# Minibinder variants against a Eubacteriales spore coat protein

The target is a spore coat protein from Eubacteriales.

Target sequence: MAAGEKQLDSGNLKVLKDQIGYEALMNKKFNDCSGKCGDIQIKNLCSEAAQVHRQNFVSLKTYLDSHQ

Starting binder: PILSPAELIEKLVGDDPAHRRGPLVAKGVLALTRAAYETEEGRREFAAWFRRAARRSPASTAFVLRVVRRNDRDVYDRVVRDVA

A model of the two together, with the target as the first chain:
Amino acid sequence: MAAGEKQLDSGNLKVLKDQIGYEALMNKKFNDCSGKCGDIQIKNLCSEAAQVHRQNFVSLKTYLDSHQ
Amino acid sequence: PILSPAELIEKLVGDDPAHRRGPLVAKGVLALTRAAYETEEGRREFAAWFRRAARRSPASTAFVLRVVRRNDRDVYDRVVRDVA
């Protein structure tokens, strides 16, 4: 993601913003599924996936904020 | 409220395009499909969900089939028998 460009062009900015939105959506979906899942192993799998998407969101958002 | 495996699969893959799904969604789909196929009730609910979802979002059900085929051929064969 850090491509070494001095400034993001409009196409790359759009892709980055779309990916950030996707990570937020997946975080929400996995948290919701974890809360509604009775099987502890699957519940934990969903919670771990939610955490990964949260971390991805933070990383991408931080990158975006530092290049605007 | 606790949702069935099929209902949880719908929440993970329902309206989203298949091309936006990654390995974590695939892991969830696989685990939930296996869980559904542990009981006759779960199996029937999954097949009913699959038939409905195939009409609304063929890409989502294609994704589910691809994931299961790649990772658990026995469950895949059972799914295909139920929904073909």
């Amino acid at each position: 993601m850090a491509a070494g460009e001095k400034q993001l062009d409009s196409g790359n900015l759009k892709v980055l913003k779309d990916q950030i939105g996707y990570e937020a959506l997946m975080n929400k979906k996995f948290n919701d599924c974890s809360g509604k899942c009775g099987d502890i192993q699957i519940k934990n799998l969903c919670s771990e996936a939610a955490q990964v998407h949260r971390q991805n969101f933070v990383s991408l958002k931080t990158y975006l904020d530092s290049h605007q | 409220p606790i949702l069935s495996p099929a209902e949880l699969i719908e929440k993970l893959v329902g309206d989203d395009p298949a091309h936006r799904r990654g390995p974590l969604v695939a892991k969830g789909v696989l685990a939930l499909t296996r869980a559904a196929y542990e009981t006759e009730e779960g199996r029937r609910e999954f097949a009913a969900w699959f038939r409905r979802a195939a009409r609304r979002s063929p890409a989502s059900t294609a994704f589910v089939l691809r994931v299961v085929r790649r990772n658990d051929r026995d469950v895949y064969d059972r799914v295909v028998r139920d929904v073909a």

All structures and binding effects here are computational predictions that have not been tested by experiment.

## Helices 1 and 3 and the neighboring loops

Binder mutation Lys27Tyr is predicted to be very harmful. In the starting design, this helix 3 lysine rests against target Leu45; with tyrosine, the binder has no reliable placement. A rigid ring may fit poorly where a flexible chain lay. The starting design remains the incumbent.

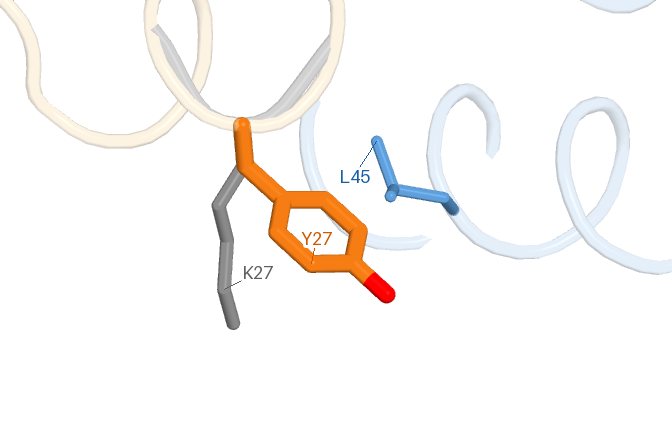
Lys27Tyr overlaid on the earlier pose beside target Leu45, with the old side chain gray, the new one orange and the target blue. Each close-up shows one of several predicted models, with close polar atoms joined by dashes; a bond that most other predictions lack is treated as absent in the text.

With Pro1Asp/Asp16Ser/Leu24Phe, computed binding goes down sharply. Binder loop residues Pro1 and Asp16 only graze the target, whereas Leu24 in helix 3 sits among target Phe30, Ala49, Val52 and His53. Phenylalanine might crowd that site, but the candidate's pose is uncertain and the mutations cannot be judged separately.

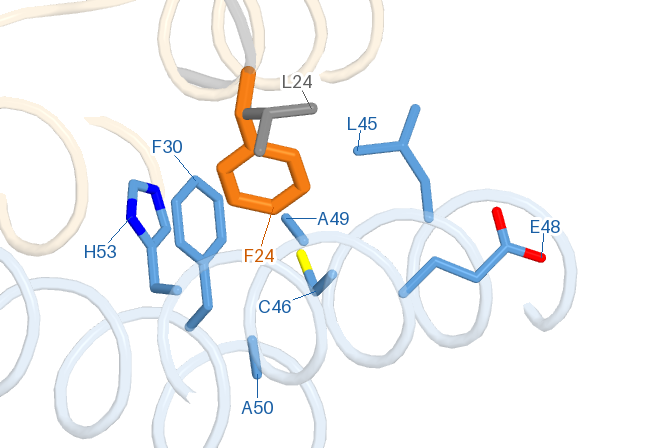
Leu24Phe overlaid on the earlier pose near target Phe30, Ala49 and His53.

Lys11Gly is predicted to diminish binding greatly. The helix 1 lysine lies against target Asp32 and Lys36, forming a salt bridge with the aspartate, while the glycine candidate yields no dependable complex. Removing the side chain and making the helix more flexible could both contribute.

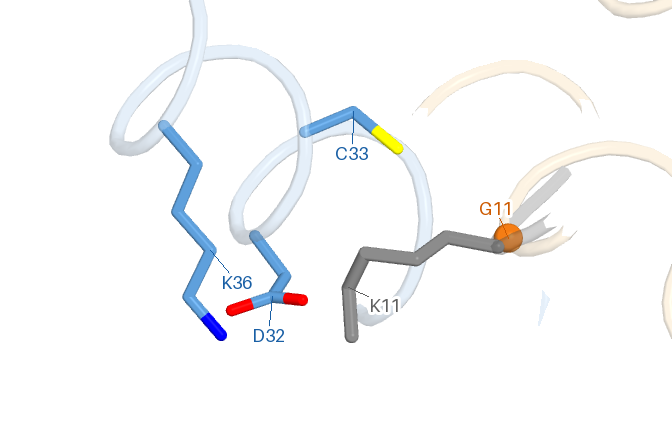
Lys11Gly superposed on the earlier pose with target Asp32, Cys33 and Lys36.

Predicted affinity for Lys11Gly/Asp16Ala/Ala35Arg is also far lower. In the incumbent, Asp16 skims target Leu25 and Lys29, and Ala35 in helix 3 just reaches target Ile42. The new contacts cannot be assigned with confidence. Lys11Gly alone produces a large loss, so little can be inferred about its companions.

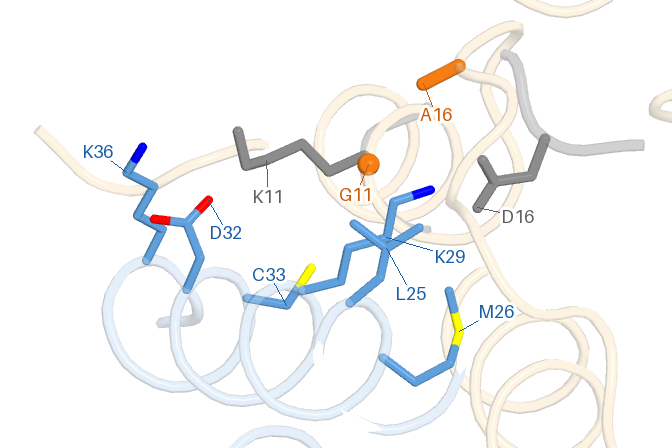
Lys11Gly/Asp16Ala on the earlier pose near target Leu25, Lys29, Asp32 and Lys36.

Gly28Val is predicted to boost binding greatly. Glycine in helix 3 hardly reaches target Leu45, but valine packs against target Phe30, Leu45 and Cys46. Its compact, branched side chain probably fills a gap and buries nonpolar surface. This candidate becomes the incumbent.

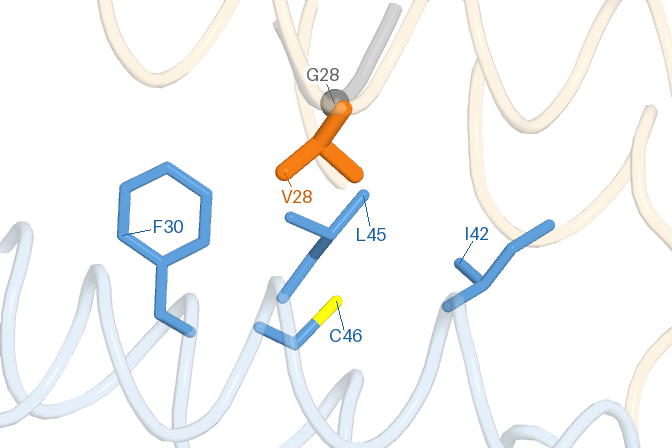
Gly28Val among target Phe30, Ile42, Leu45 and Cys46.

## The N-terminal loop and the contacts around helix 2

Ile2Ala/Leu3Tyr/His19Trp is predicted to be deleterious. Binder Ile2 packs against target Lys36 and Gly38, which alanine only brushes. Tyr3 keeps the leucine's backbone hydrogen bond and packing with target Lys36. In helix 2, His19 lies on target Leu25 and Met26, whereas tryptophan makes only glancing contact with target Tyr22. Reduced packing may explain the decline, although binder Lys11 gains contact with target Lys36.

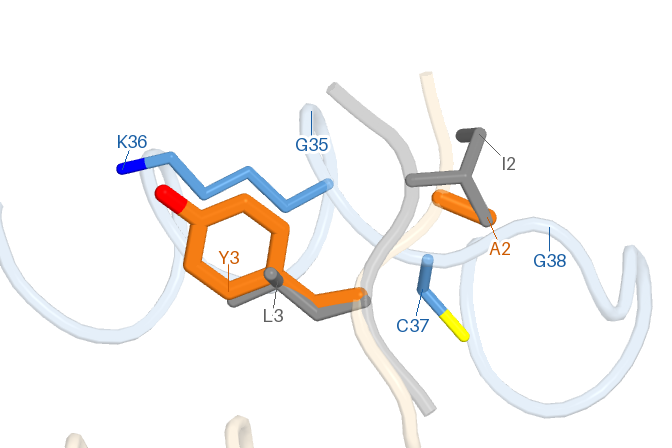
Ile2Ala/Leu3Tyr beside target Gly35, Lys36, Cys37 and Gly38.

His19Ala alone is predicted to be neutral. Alanine gives up the histidine's contacts with target Leu25 and Met26, while binder Leu12 picks up target Lys29. The histidine's packing appears dispensable or easily offset. The incumbent stays.

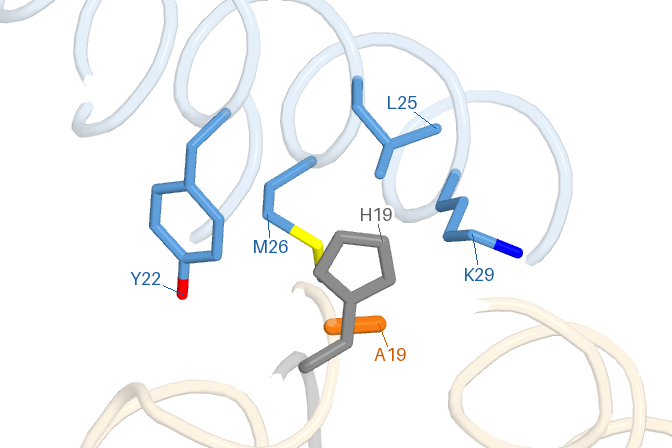
His19Ala with target Tyr22, Leu25, Met26 and Lys29.

Lys11Arg leaves computed binding about level and is not adopted. Arginine preserves both the salt bridge to target Asp32 and the nearness to positively charged Lys36, as expected of a conservative exchange. A backbone hydrogen bond to target Lys29 disappears, while binder Leu12 gains packing there.

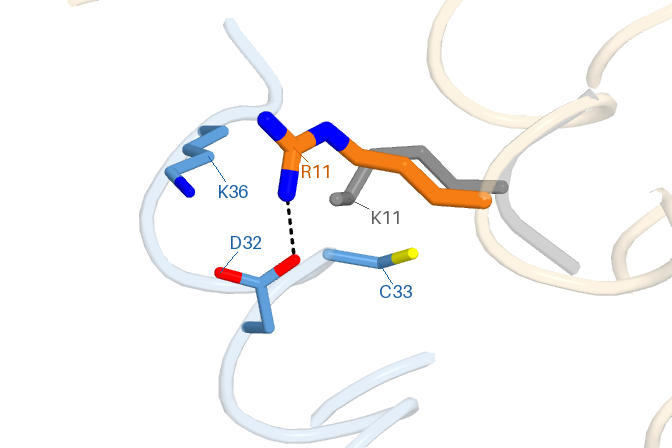
Lys11Arg beside target Asp32, Cys33 and Lys36.

For Ile2Glu/Leu3Phe/Leu24Asn, predicted affinity is lower. Binder Glu2 keeps contact with target Gly38 but loses Lys36, as does binder Leu8; Phe3 preserves the backbone bond. Asn24 still meets target Phe30 and Ala49 but no longer Val52 or His53. A polar amide plausibly suits this largely nonpolar patch less well, though its effect is not isolated. A new hydrogen bond from binder Arg20 to target Gln19 does not appear to compensate.

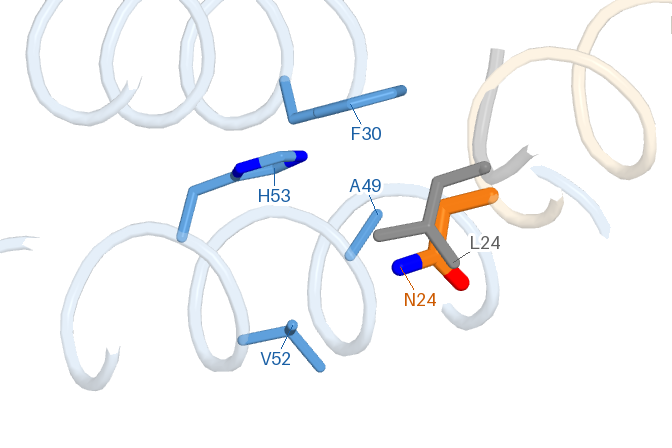
Leu24Asn facing target Phe30, Ala49, Val52 and His53.

Leu12Ile/His19Trp/Ala31Phe is predicted to be strongly deleterious. Binder Ile12 retains the leucine's contacts with target Lys29, Phe30 and Cys33, while Trp19 has no lasting partner. In helix 3, Phe31 extends beyond the alanine's partner, target Ile42, to Gln41 and Leu45. Meanwhile, binder Leu24 loses target Phe30 and His53, suggesting that the larger ring might shift the helix.

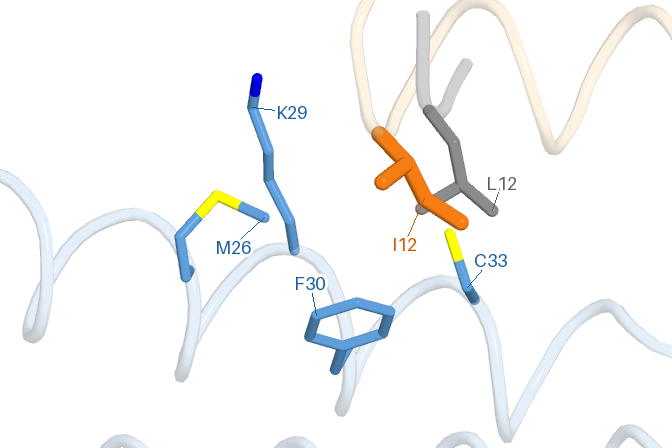
Leu12Ile near target Met26, Lys29, Phe30 and Cys33.

With His19Ala/Gly22Asp/Glu38Arg, computed binding goes up. Neither binder Gly22, in a loop, nor Glu38, in helix 3, has a steady target partner. Asp22 now hydrogen-bonds to target Tyr22 and His53 and rests against the tyrosine, while Arg38 forms a salt bridge with target Asp39. Ala19 loses the histidine's packing, but binder Ala18 settles against target Tyr22. Since His19Ala alone looks neutral, the new polar pairings are the likelier cause, though their shares are unknown. All three mutations enter the incumbent.

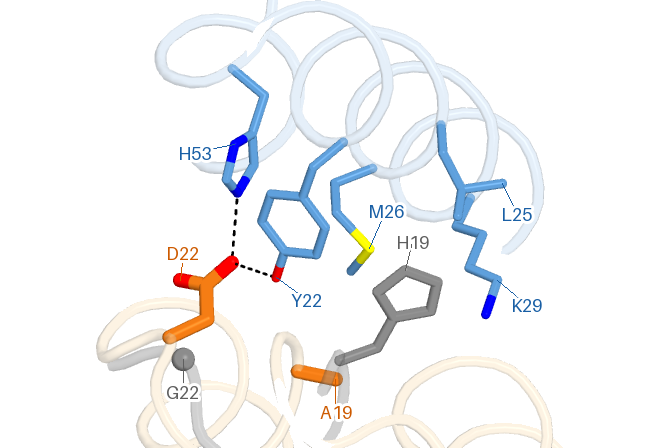
Gly22Asp and His19Ala with target Tyr22, Leu25, Met26 and His53.

## Around target Cys33 and Lys36

Lys11Glu is predicted to be harmless, with no gain to displace the incumbent. Glutamate turns the like-charge approach to target Lys36 into a salt bridge and keeps the backbone hydrogen bond to target Lys29. With acidic target Asp32 also nearby, this site may accommodate either charge.

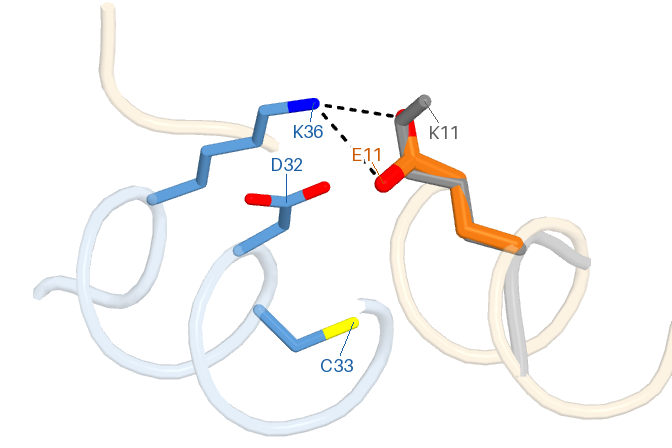
Lys11Glu beside target Asp32, Cys33 and Lys36.

Predicted affinity is essentially unchanged by Ile2Tyr/Leu8Met/Leu32Val. Binder Tyr2 adds target Cys37 to its contacts, Met8 in helix 1 reaches target Ile42 as well as Cys33 and Cys37, and Val32 keeps the leucine's contact with Ile42. These exchanges seem to preserve the nonpolar fit without improving it, and none is carried forward.

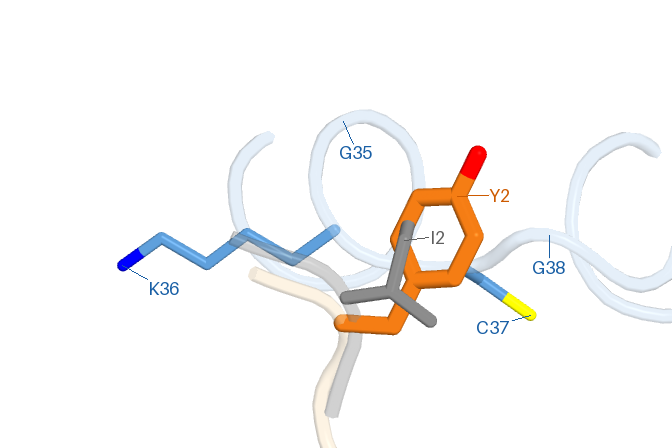
Ile2Tyr from the combined candidate, near target Lys36, Cys37 and Gly38.

Ile2Tyr by itself is likewise predicted to be neutral. The ring covers target Lys36 and Gly38, as isoleucine does, and also Cys37. Extra coverage of this target loop apparently adds little, and the incumbent keeps Ile2.

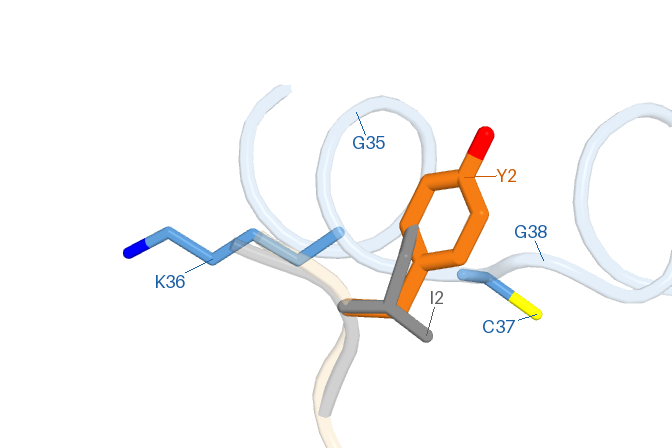
Ile2Tyr alone beside target Gly35, Lys36, Cys37 and Gly38.

## The surface around target Phe30 and its borders

Leu8Gln/Leu24Ser/Val28Tyr is predicted to diminish binding. Binder Gln8 only skims target Cys33 and Cys37, where leucine packs. Ser24 keeps target Phe30 and hydrogen-bonds to His53 but loses Ala49 and Val52. Tyr28 trades target Leu45 for Cys33 and Ile42, while binder Leu12 loses Cys33. Polar replacements and a bulky ring may together disturb the hydrophobic core.

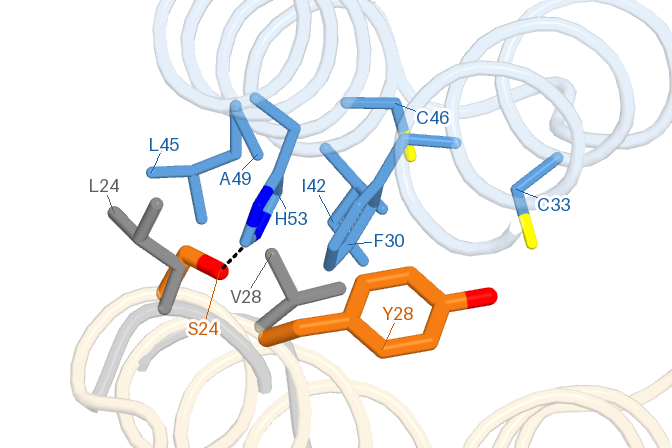
Val28Tyr and Leu24Ser among target Phe30, Cys33, Ile42, Cys46 and His53.

Under Leu8Gln/Asp22His/Ala31Tyr, computed binding goes down steeply. Binder Gln8 loses target Cys33 but hydrogen-bonds to the backbone of target Lys36. His22 keeps a bond to target His53 and meets Met26, yet both it and binder Ala18 lose target Tyr22. Tyr31 adds target Leu45 to Ile42, while binder Leu24 loses His53. That loss also accompanies Phe31, hinting at crowding, though neither ring is tested alone.

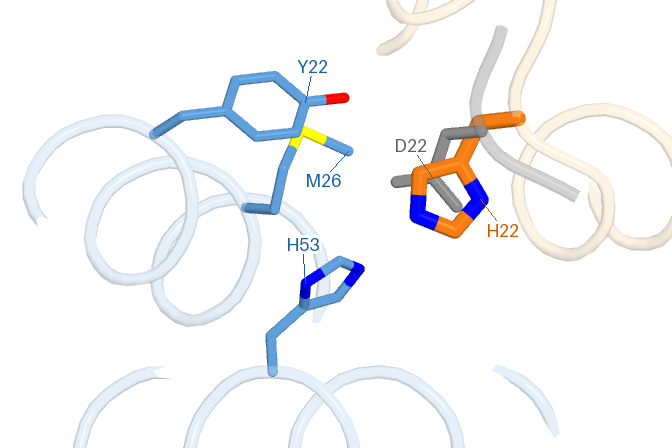
Asp22His with target Tyr22, Met26 and His53.

Pro1Met makes little difference to predicted affinity and is not retained. Proline brushes target Lys36, and methionine touches target Gly35 and Lys36 just as lightly. The binder's terminus is probably too loosely engaged to matter much.

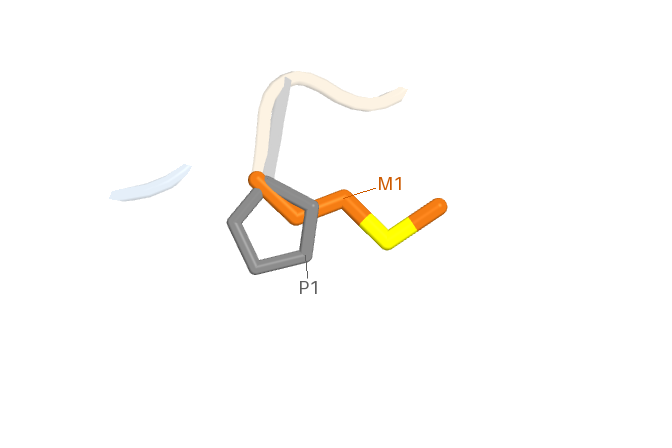
Pro1Met, with no target residue near enough to be drawn.

Leu8Phe/Leu24Met/Lys27Ile is predicted to be very harmful. Binder Phe8 adds target Lys36, Met24 loses target His53, and Ile27 keeps the lysine's contact with target Leu45. Elsewhere, binder Ile2 and Leu12 lose target Gly38 and Lys29, respectively. These modest shifts do not readily explain so large a decline.

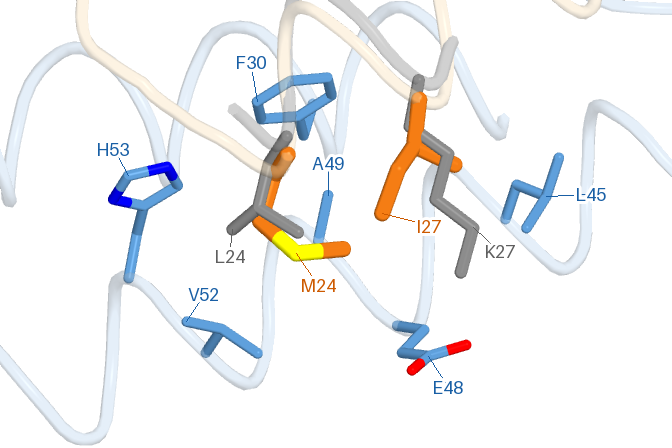
Leu24Met/Lys27Ile near target Phe30, Leu45, Ala49, Val52 and His53.

For Asp22Ile/Val28Ser/Ala31Val, predicted affinity is much lower. No trustworthy pose emerges, so any explanation rests on the incumbent's contacts. An isoleucine side chain cannot reproduce the hydrogen bonds to target Tyr22 and His53, serine offers less nonpolar surface to target Phe30, Leu45 and Cys46, and valine adds bulk beside target Ile42. Any of these could contribute.

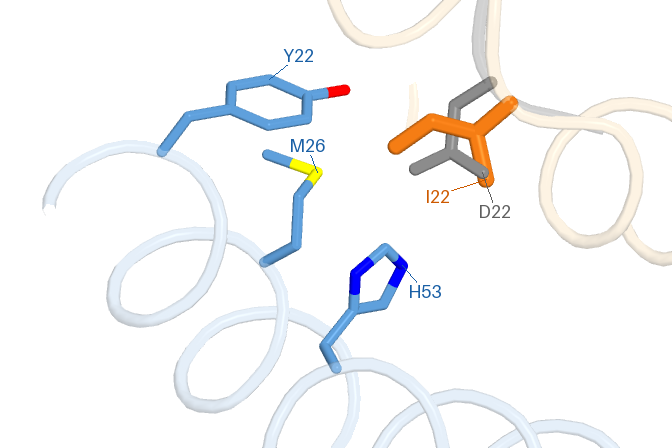
Asp22Ile overlaid on the earlier pose with target Tyr22, Met26 and His53.

## The whole interface

The best design overall carries His19Ala/Gly22Asp/Gly28Val/Glu38Arg. Its predicted affinity is far higher than that of the starting binder, and its interface is modeled with confidence.

Final binder: PILSPAELIEKLVGDDPAARRDPLVAKVVLALTRAAYRTEEGRREFAAWFRRAARRSPASTAFVLRVVRRNDRDVYDRVVRDVA

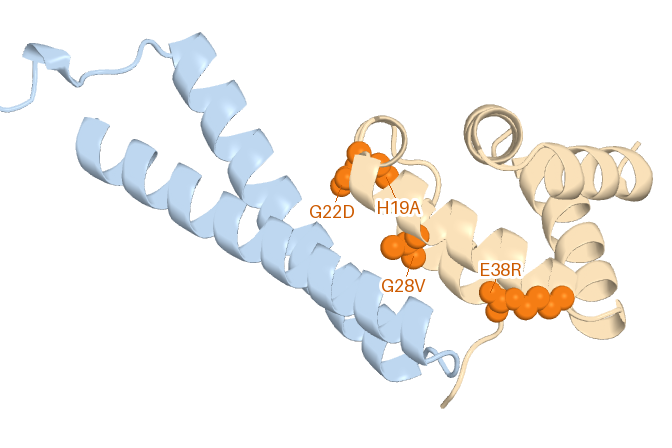
The final complex, with the target pale blue, the binder pale orange and side chains that differ from the start as orange spheres.

The predictions favor a closely fitted aliphatic core. The clearest preference is for valine over glycine at binder position 28, against target Phe30, Leu45 and Cys46. Around it, binder Leu24 covers target Phe30, Ala49, Val52 and His53, binder Leu8 and Leu12 meet target Cys33, and binder Ala31 and Leu32 rest on target Ile42.

At the edges, they favor binder Asp22 bonding to target Tyr22 and His53 together with binder Arg38 opposite target Asp39. Binder position 2 accepts isoleucine or tyrosine, position 3 holds target Lys36 through its backbone, and position 11 tolerates a long side chain of either charge.

The predictions argue directly against glycine at binder position 11 and tyrosine at 27. With less certainty, because the mutations come in groups, they also disfavor replacing Leu24 or Asp22, putting glutamine at 8, using serine or tyrosine at 28, and placing an aromatic ring at 31.